Design review of a nanobody against a FeoA-like domain

The surface this nanobody covers is made of the target's N-terminal loop, a neighbouring helix, and a patch of strands with their connecting loop. The target is a ferrous iron transporter FeoA-like domain-containing protein from Fusobacteriaceae. All structures and changes in binding here are predictions, not measurements.

Target sequence: MTPLVFAEQNKEFVIKEIKGRDKDKNRLTEKGFCIGNKICLLRDDQSNYIVKINDTKYVLNFGLANKIIIDNE

Starting nanobody: QWQLVESGGGLVQAGGSLRLSCTASGFTYSIDDAGWYRQTAGNEREWVAFIINRGKYNYADSVKGRFTISRDNAKNTVYLQMNSLKPEDTAVYYCAALMAYDLYKKHWGQGTPVTVSS

This is the structural model for those sequences.
């Protein structure tokens, strides 16, 4: 398992864990960041991470992106 | 061709320290993001630490407060300072890096063995 922020770009991975407080987990889950869902890191933008879930793009700061753990082998 | 080269592994007593180094040799492009993984026999590699461009970093919970990742961009080198070593830290340690020219491919070193005796 690996943090999303250290993942290869433009490759699809599966979310394995979401860290942090329940409030942070709930906010991510409401947007579709759920364990078992597929996620793709499209690029970082200096201080932001552009990700894709279910054909929807999101912009995450490092604090949020750092909470997402994927199955990167 | 270029390669990632780890060094600094070896045998150390519990409570001791080691400093691992990872250098991109034979290469003119800088390391953008780097990290350390470790692997014991019969198990998957586990993430230990990362340091990304702009200096953000994080650690696995099992090593927080004991391990420190750092980088020297002039030497194109990433370090892992391992303090207060435990027998559970015994593993082959692998460097992984994303190069500034190609963030689509993670590159791996050959691994450096670390043994922590009780």
């Amino acid at each position: 398992m690996t943090p999303l922020v250290f993942a290869e770009q433009n490759k699809e991975f599966v979310i394995k864990e979401i860290k942090g407080r329940d409030k942070d987990k709930n906010r991510l889950t409401e947007k579709g960041f759920c364990i078992g869902n597929k996620i793709c890191l499209l690029r970082d933008d200096q201080s932001n991470y552009i990700v894709k879930i279910n054909d929807t793009k999101y912009v995450l700061n490092f604090g949020l992106a750092n909470k997402i753990i994927i199955d990167n082998e | 061709q270029w390669q990632l080269v780890e060094s600094g592994g070896g045998l150390v007593q519990a409570g001791g320290s080691l400093r691992l180094s990872c250098t991109a040799s034979g290469f003119t492009y800088s390391i953008d993001d780097a990290g350390w993984y470790r692997q014991t026999a019969g198990n998957e590699r586990e993430w230990v630490a990362f340091i990304i461009n702009r200096g953000k970093y994080n650690y696995a919970d099992s090593v927080k407060g004991r391990f420190t990742i750092s980088r020297d961009n002039a030497k194109n080198t990433v370090y892992l300072q391992m303090n207060s070593l435990k027998p559970e830290d015994t593993a082959v340690y692998y460097c992984a890096a994303l190069m500034a020219y190609d963030l689509y491919k993670k590159h791996w070193g050959q691994g450096t063995p670390v043994t922590v005796s009780s």

Numbering is sequential along each chain and follows no antibody scheme. Each mutant is compared with the parent sequence, the best design up to that point.

If aspartate 33 in CDR1 is changed to lysine, the binder is predicted to bind better. Asp33 only lies against target Phe6. Lys33 keeps that contact, hydrogen bonds to the backbone of target Val5 and forms a salt bridge with target Asp44. Replacing an acid with a base beside that carboxylate probably helps, and this mutant becomes the parent sequence.

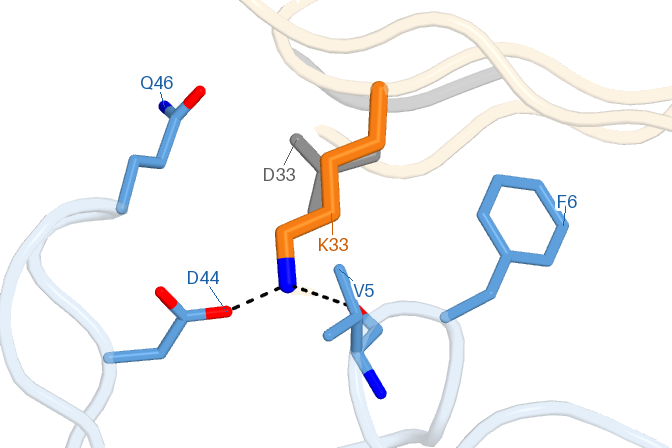
Aspartate 33 to lysine, with the old side chain gray, the new one orange, and target Val5, Phe6, Asp44 and Gln46 blue. Only one of the repeated predictions is pictured each time, with dashes for its possible hydrogen bonds; the text goes by what most predictions agree on, which may be fewer bonds.

Once phenylalanine 50 in CDR2 is changed to tyrosine, the binder is expected to grip about as tightly as the parent. Either ring rests against target Pro3, Val5, Phe6 and Phe62, a hydrophobic patch. The added hydroxyl hydrogen bonds to target Asn66 without evident net benefit, so Phe50 stays.

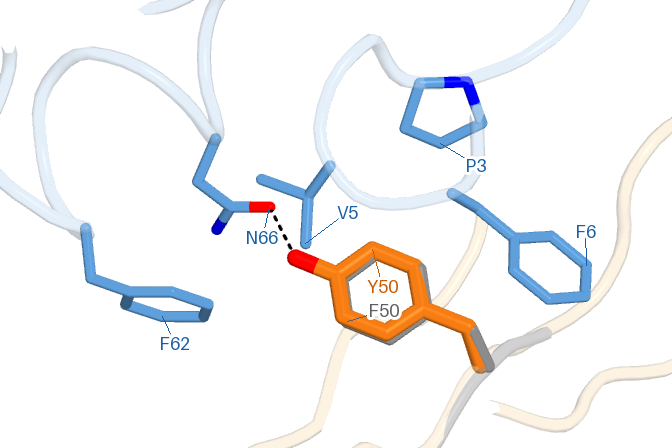
Phenylalanine 50 to tyrosine, with target Pro3, Val5, Phe6, Phe62 and Asn66.

Lysine 106 to tryptophan, placed in the parent's CDR3, shifts predicted binding very unfavorably. Lys106 lies along target Phe6 and Glu8 and hydrogen bonds to the Phe6 backbone. The mutant cannot be placed reliably on the target, perhaps because a rigid indole cannot follow lysine's slender path.

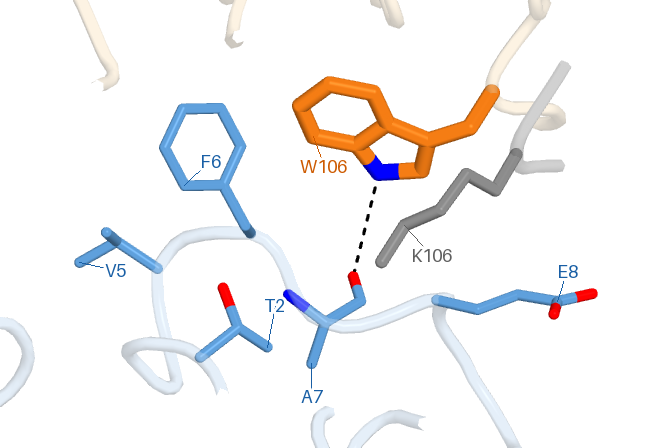
Lysine 106 to tryptophan, with target Phe6, Ala7 and Glu8.

If asparagine 58 to arginine in CDR2 is combined with leucine 98 to isoleucine and leucine 103 to phenylalanine in CDR3, the binder is predicted to bind worse. Arg58 still hydrogen bonds to target Asn66, and Ile98 still meets target Phe6. Phe103 gives up a faint contact with target Gln9, and binder Phe50 leaves target Phe62. This mutant alone cannot show which mutation is responsible.

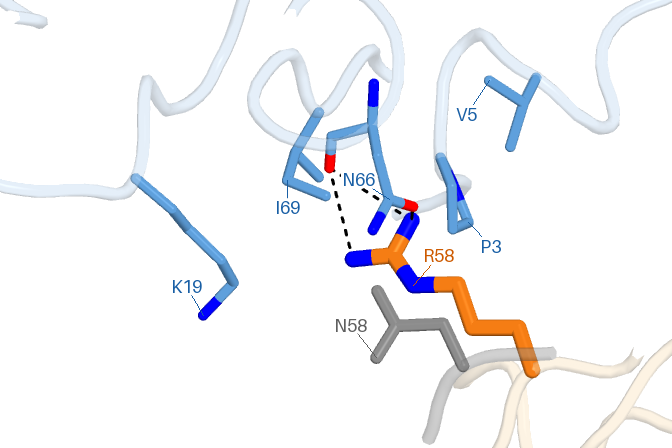
Asparagine 58 to arginine, with target Pro3, Lys19 and Asn66.

Once lysine 33 to valine and glycine 35 to tyrosine in CDR1 join asparagine 53 to leucine in CDR2, the expected grip is far looser. No dependable complex emerges. Valine cannot keep the salt bridge to target Asp44, tyrosine may crowd target Phe6, and leucine offers polar target Gln46 only hydrocarbon. Any of these could contribute.

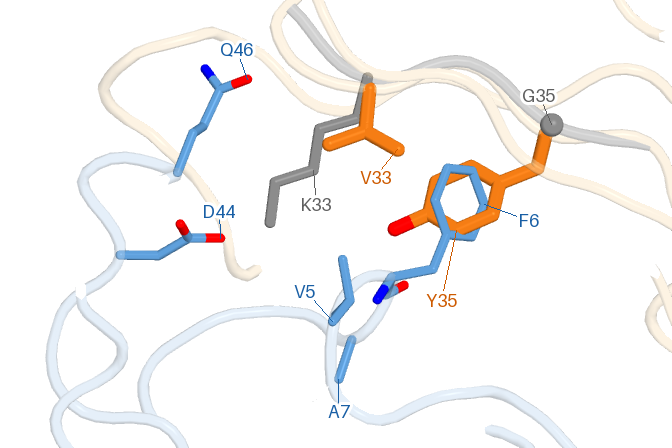
Lysine 33 to valine and glycine 35 to tyrosine, laid onto the parent's pose near target Phe6 and Asp44.

Glycine 35 to arginine, phenylalanine 50 to aspartate and tyrosine 104 to aspartate, one in each CDR, together shift modelled binding very unfavorably. The mutations remove the ring on the hydrophobic patch and the ring against target Gln9. The binding geometry is uncertain, but burying charges near target Phe6 would probably be costly.

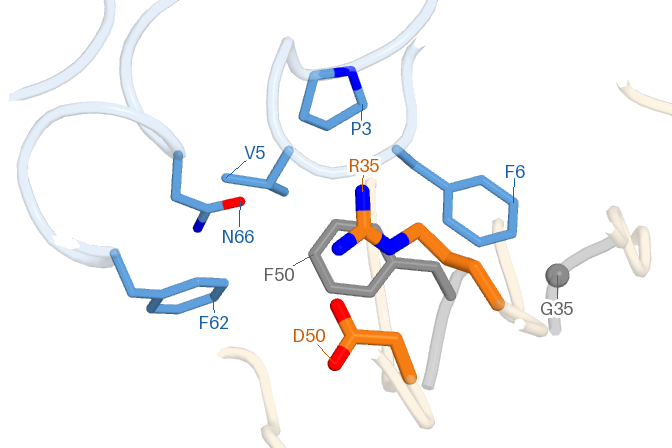
Phenylalanine 50 to aspartate and glycine 35 to arginine, with target Pro3, Val5, Phe6 and Phe62.

If phenylalanine 50 is changed to methionine, the binder is predicted to bind worse. Met50 reaches target Pro3 and Phe6 but not Val5 or Phe62, and the salt bridge from binder Asp61 to target Lys19 disappears. A thin hydrophobic chain apparently covers this patch less well than a broad ring.

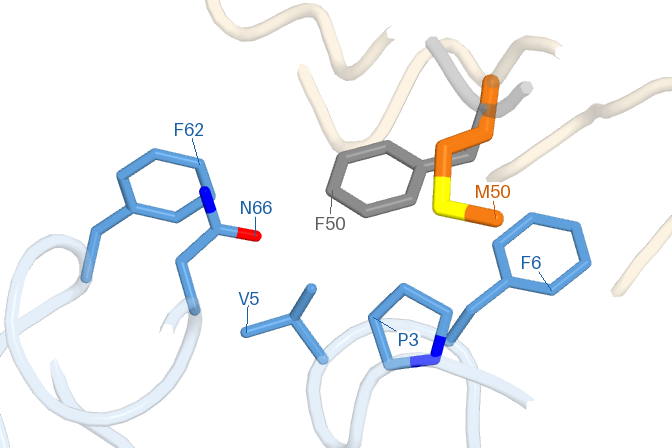
Phenylalanine 50 to methionine, with target Pro3, Val5, Phe6 and Phe62.

Once alanine 96 in CDR3 is changed to tyrosine, the binder is expected to grip far more loosely. Both residues touch target Phe6, but the mutant's framework loses hydrogen bonds from Tyr37 to target Thr2 and from the Arg45 backbone to target Asn72. The larger side chain may wedge the surfaces out of alignment.

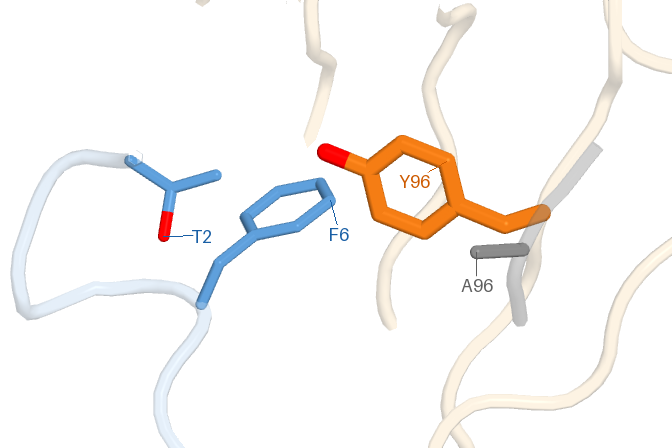
Alanine 96 to tyrosine, with target Thr2 and Phe6.

Phenylalanine 50 to arginine, asparagine 53 to glutamate and arginine 54 to tyrosine, placed together in CDR2, shift predicted binding very unfavorably. The binder docks differently. Arg50 contacts target Thr2 and Phe6 instead of spanning the hydrophobic patch, while positions 53 and 54 leave target Gln46 and find no stable partner.

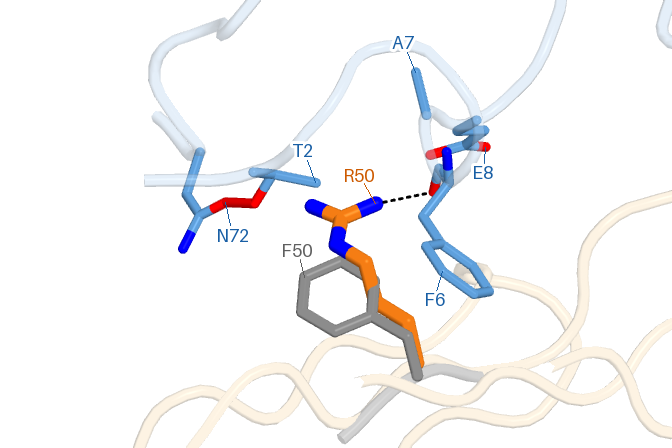
Phenylalanine 50 to arginine, with the parent laid onto the new pose near target Thr2 and Phe6.

If lysine 33 is changed to proline, the binder is predicted to bind about equally well. Pro33 touches target Phe6 but loses the bonds to target Val5 and Asp44. Meanwhile binder Lys56 gains hydrogen bonds to target Gln46 and Ser47, which may compensate. The salt bridge therefore seems replaceable, although the parent keeps Lys33.

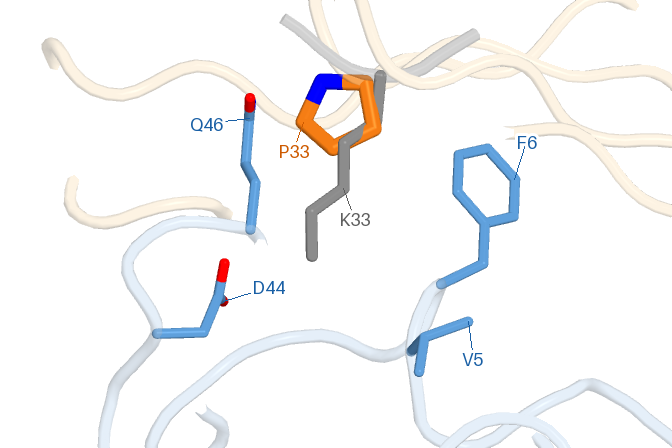
Lysine 33 to proline, with target Val5, Phe6, Asp44 and Gln46.

Once lysine 33 is changed to phenylalanine, the expected grip is far looser than the parent's. No credible bound arrangement is found. Proline also gives up lysine's polar bonds, so the likelier problem is fitting a bulky ring between target Phe6 and Asp44.

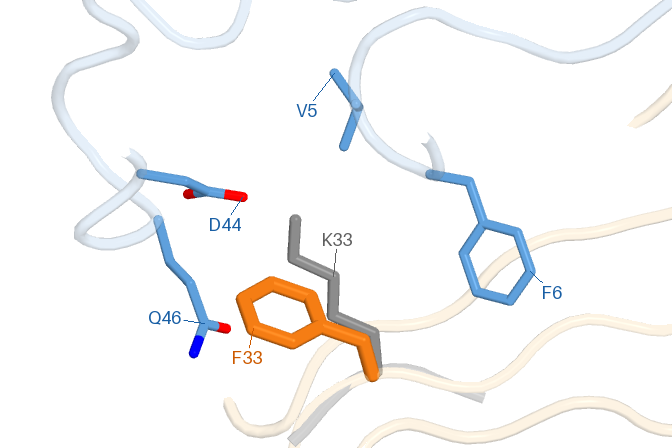
Lysine 33 to phenylalanine, laid onto the parent's pose near target Val5, Phe6 and Asp44.

Phenylalanine 50 to lysine, placed in the parent sequence, shifts computed binding very unfavorably. The mutant has no reliable placement. Its charged amine would presumably have to shed water to enter the target's hydrophobic patch, while the ring's broad contact would be lost.

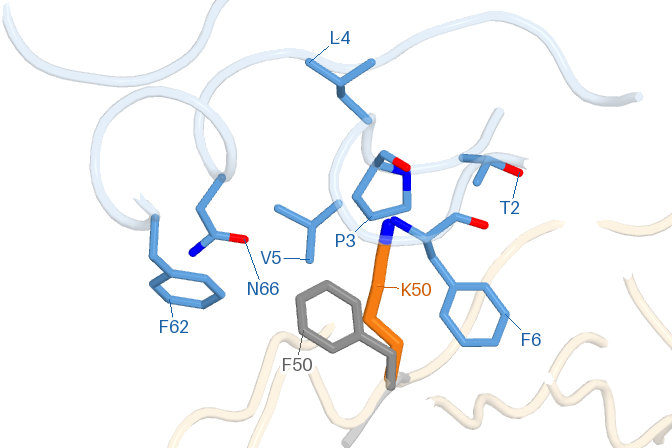
Phenylalanine 50 to lysine, laid onto the parent's pose near target Pro3, Val5, Phe6 and Phe62.

If leucine 98 alone is changed to isoleucine, the binder is predicted to bind worse. Leu98 sits firmly against target Phe6, whereas Ile98 only grazes target Phe6, Ala7 and Glu8. Branching nearer the backbone seems to spoil the fit, which may also help explain the earlier triple mutant containing this mutation.

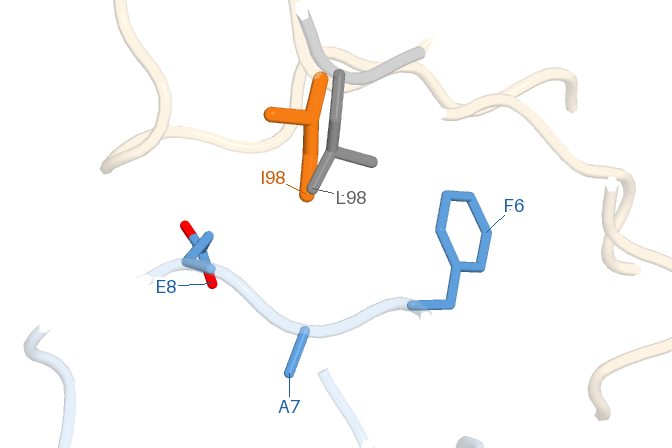
Leucine 98 to isoleucine, with target Phe6, Ala7 and Glu8.

Once lysine 33 to arginine, phenylalanine 50 to asparagine and leucine 98 to aspartate are made, the binder is expected to grip far more loosely. The complex is too uncertain to read. All three parent residues touch target Phe6, and making two of them polar plausibly strips that ring of its hydrophobic surroundings. Arginine's own effect is unknown.

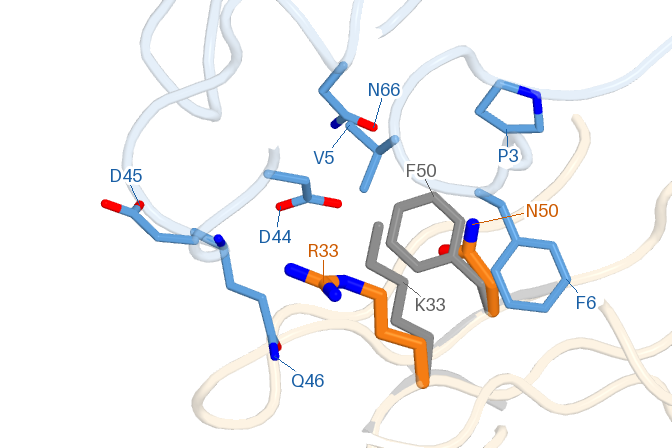
Lysine 33 to arginine and phenylalanine 50 to asparagine, laid onto the parent's pose near target Val5, Phe6 and Asp44.

Lysine 56 to glycine, placed in CDR2, shifts predicted binding favorably. Lys56 leans on target Phe62, which Gly56 merely brushes. Binder Ile52 moves from target Val5 to Gln46, and binder Asp32 gains hydrogen bonds to the same glutamine. Removing the long side chain may let the loops settle differently. This mutant becomes the parent sequence.

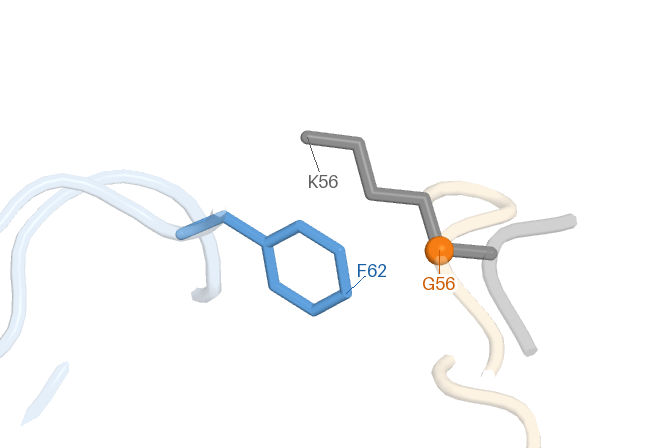
Lysine 56 to glycine, with target Phe62.

If aspartate 32 to glutamate and alanine 34 to glycine in CDR1 accompany arginine 54 to asparagine in CDR2, the binder is predicted to bind better. Glu32 loses the hydrogen bonds to target Gln46 and remains near the like charge of target Asp44, while position 34 still only skims target Phe6. Asn54 holds target Gln46 but drops arginine's bonds to target Asp45 and Ser47. Binder Trp47 gains contact with target Phe6, and binder Asn53 now bonds to target Gln46 through its side chain. These contacts do not clearly explain the gain, and all three mutations pass into the parent sequence.

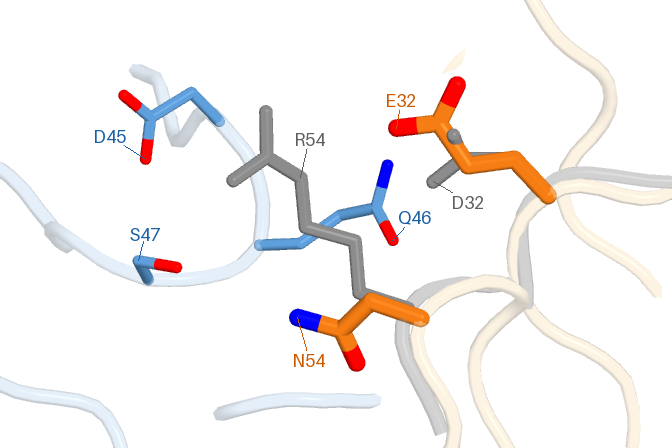
Arginine 54 to asparagine and aspartate 32 to glutamate, with target Asp45, Gln46 and Ser47.

Once phenylalanine 50 to isoleucine and isoleucine 52 to tyrosine in CDR2 join alanine 96 to valine in CDR3, the expected grip is far looser. Ile50 keeps only target Pro3 and Phe6, while Tyr52 covers target Val5 and Phe62 and hydrogen bonds to target Asn66. Val96 still meets target Phe6, but binder Trp47 no longer does. Splitting the patch between side chains may be a poor substitute for one ring, or valine may be too large.

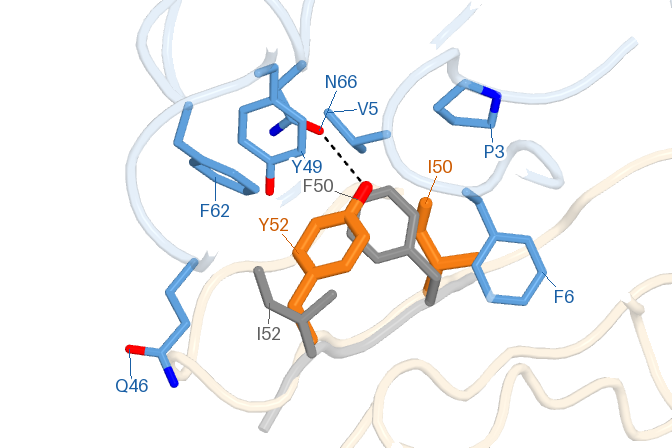
Phenylalanine 50 to isoleucine and isoleucine 52 to tyrosine, with target Pro3, Val5, Phe6, Phe62 and Asn66.

Lysine 33 to methionine, placed in the parent sequence, shifts modelled binding very unfavorably. Met33 lies against target Phe6 and Asp44 without the salt bridge or the hydrogen bond to target Val5. Unlike compact proline in an earlier parent, it may shield the carboxylate from water while offering no countercharge.

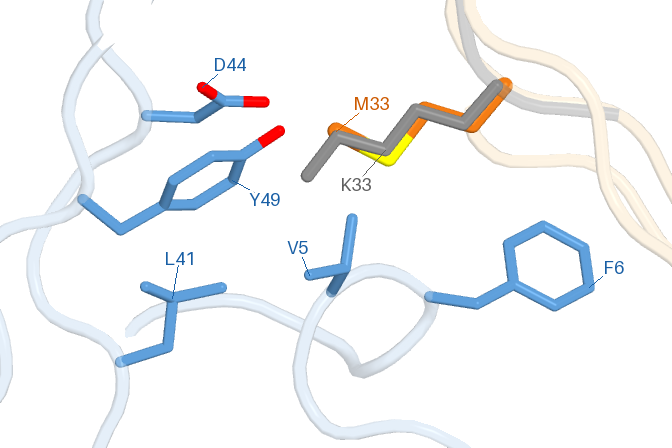
Lysine 33 to methionine, with target Val5, Phe6 and Asp44.

If phenylalanine 50 to serine, isoleucine 52 to tryptophan and alanine 96 to isoleucine are made together, the binder is predicted to bind far worse. No trustworthy complex results. Serine probably leaves the hydrophobic patch bare, and the two larger residues may crowd target Phe62 and Phe6, though these effects cannot be separated.

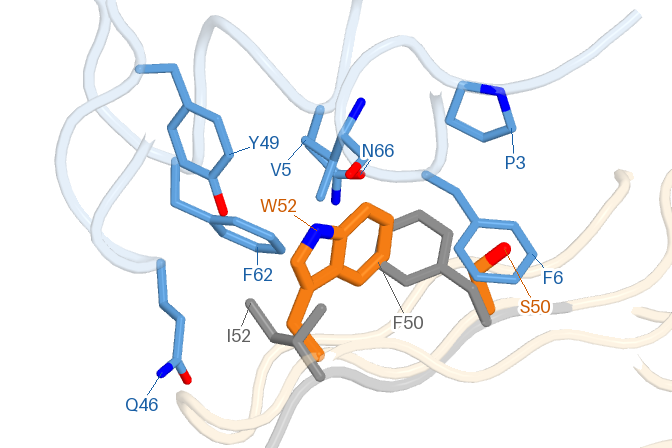
Isoleucine 52 to tryptophan and phenylalanine 50 to serine, laid onto the parent's pose near target Phe6, Gln46 and Phe62.

The best design overall carries aspartate 32 to glutamate, aspartate 33 to lysine, alanine 34 to glycine, arginine 54 to asparagine and lysine 56 to glycine. Its interface is modelled with confidence, and it is predicted to bind far better than the starting nanobody.

Final sequence: QWQLVESGGGLVQAGGSLRLSCTASGFTYSIEKGGWYRQTAGNEREWVAFIINNGGYNYADSVKGRFTISRDNAKNTVYLQMNSLKPEDTAVYYCAALMAYDLYKKHWGQGTPVTVSS

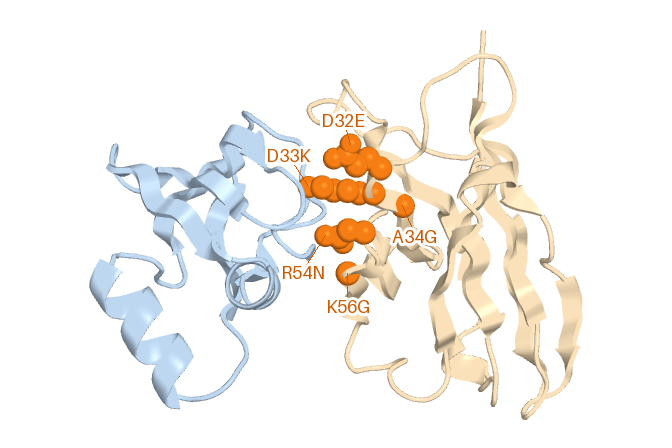
The final complex, with the target pale blue, the binder pale orange and side chains that differ from the start as orange spheres.

The predictions favor a binder that closely surrounds target Phe6. Binder position 50 does best with phenylalanine or tyrosine spanning target Pro3, Val5, Phe6 and Phe62. In CDR3, small alanine is preferred to tyrosine at 96, leucine to isoleucine at 98, and lysine, which bonds to the target backbone, to tryptophan at 106. At 33, lysine pairs with target Asp44, although proline fares about as well where tried. Toward the edge, glycine is favored at 56, and Glu32, Gly34 and Asn54 are favored as a set. The changes to avoid, on these predictions, are a charged or non-aromatic residue at 50, a large nonpolar one at 33, and aromatic bulk at 96 or 106.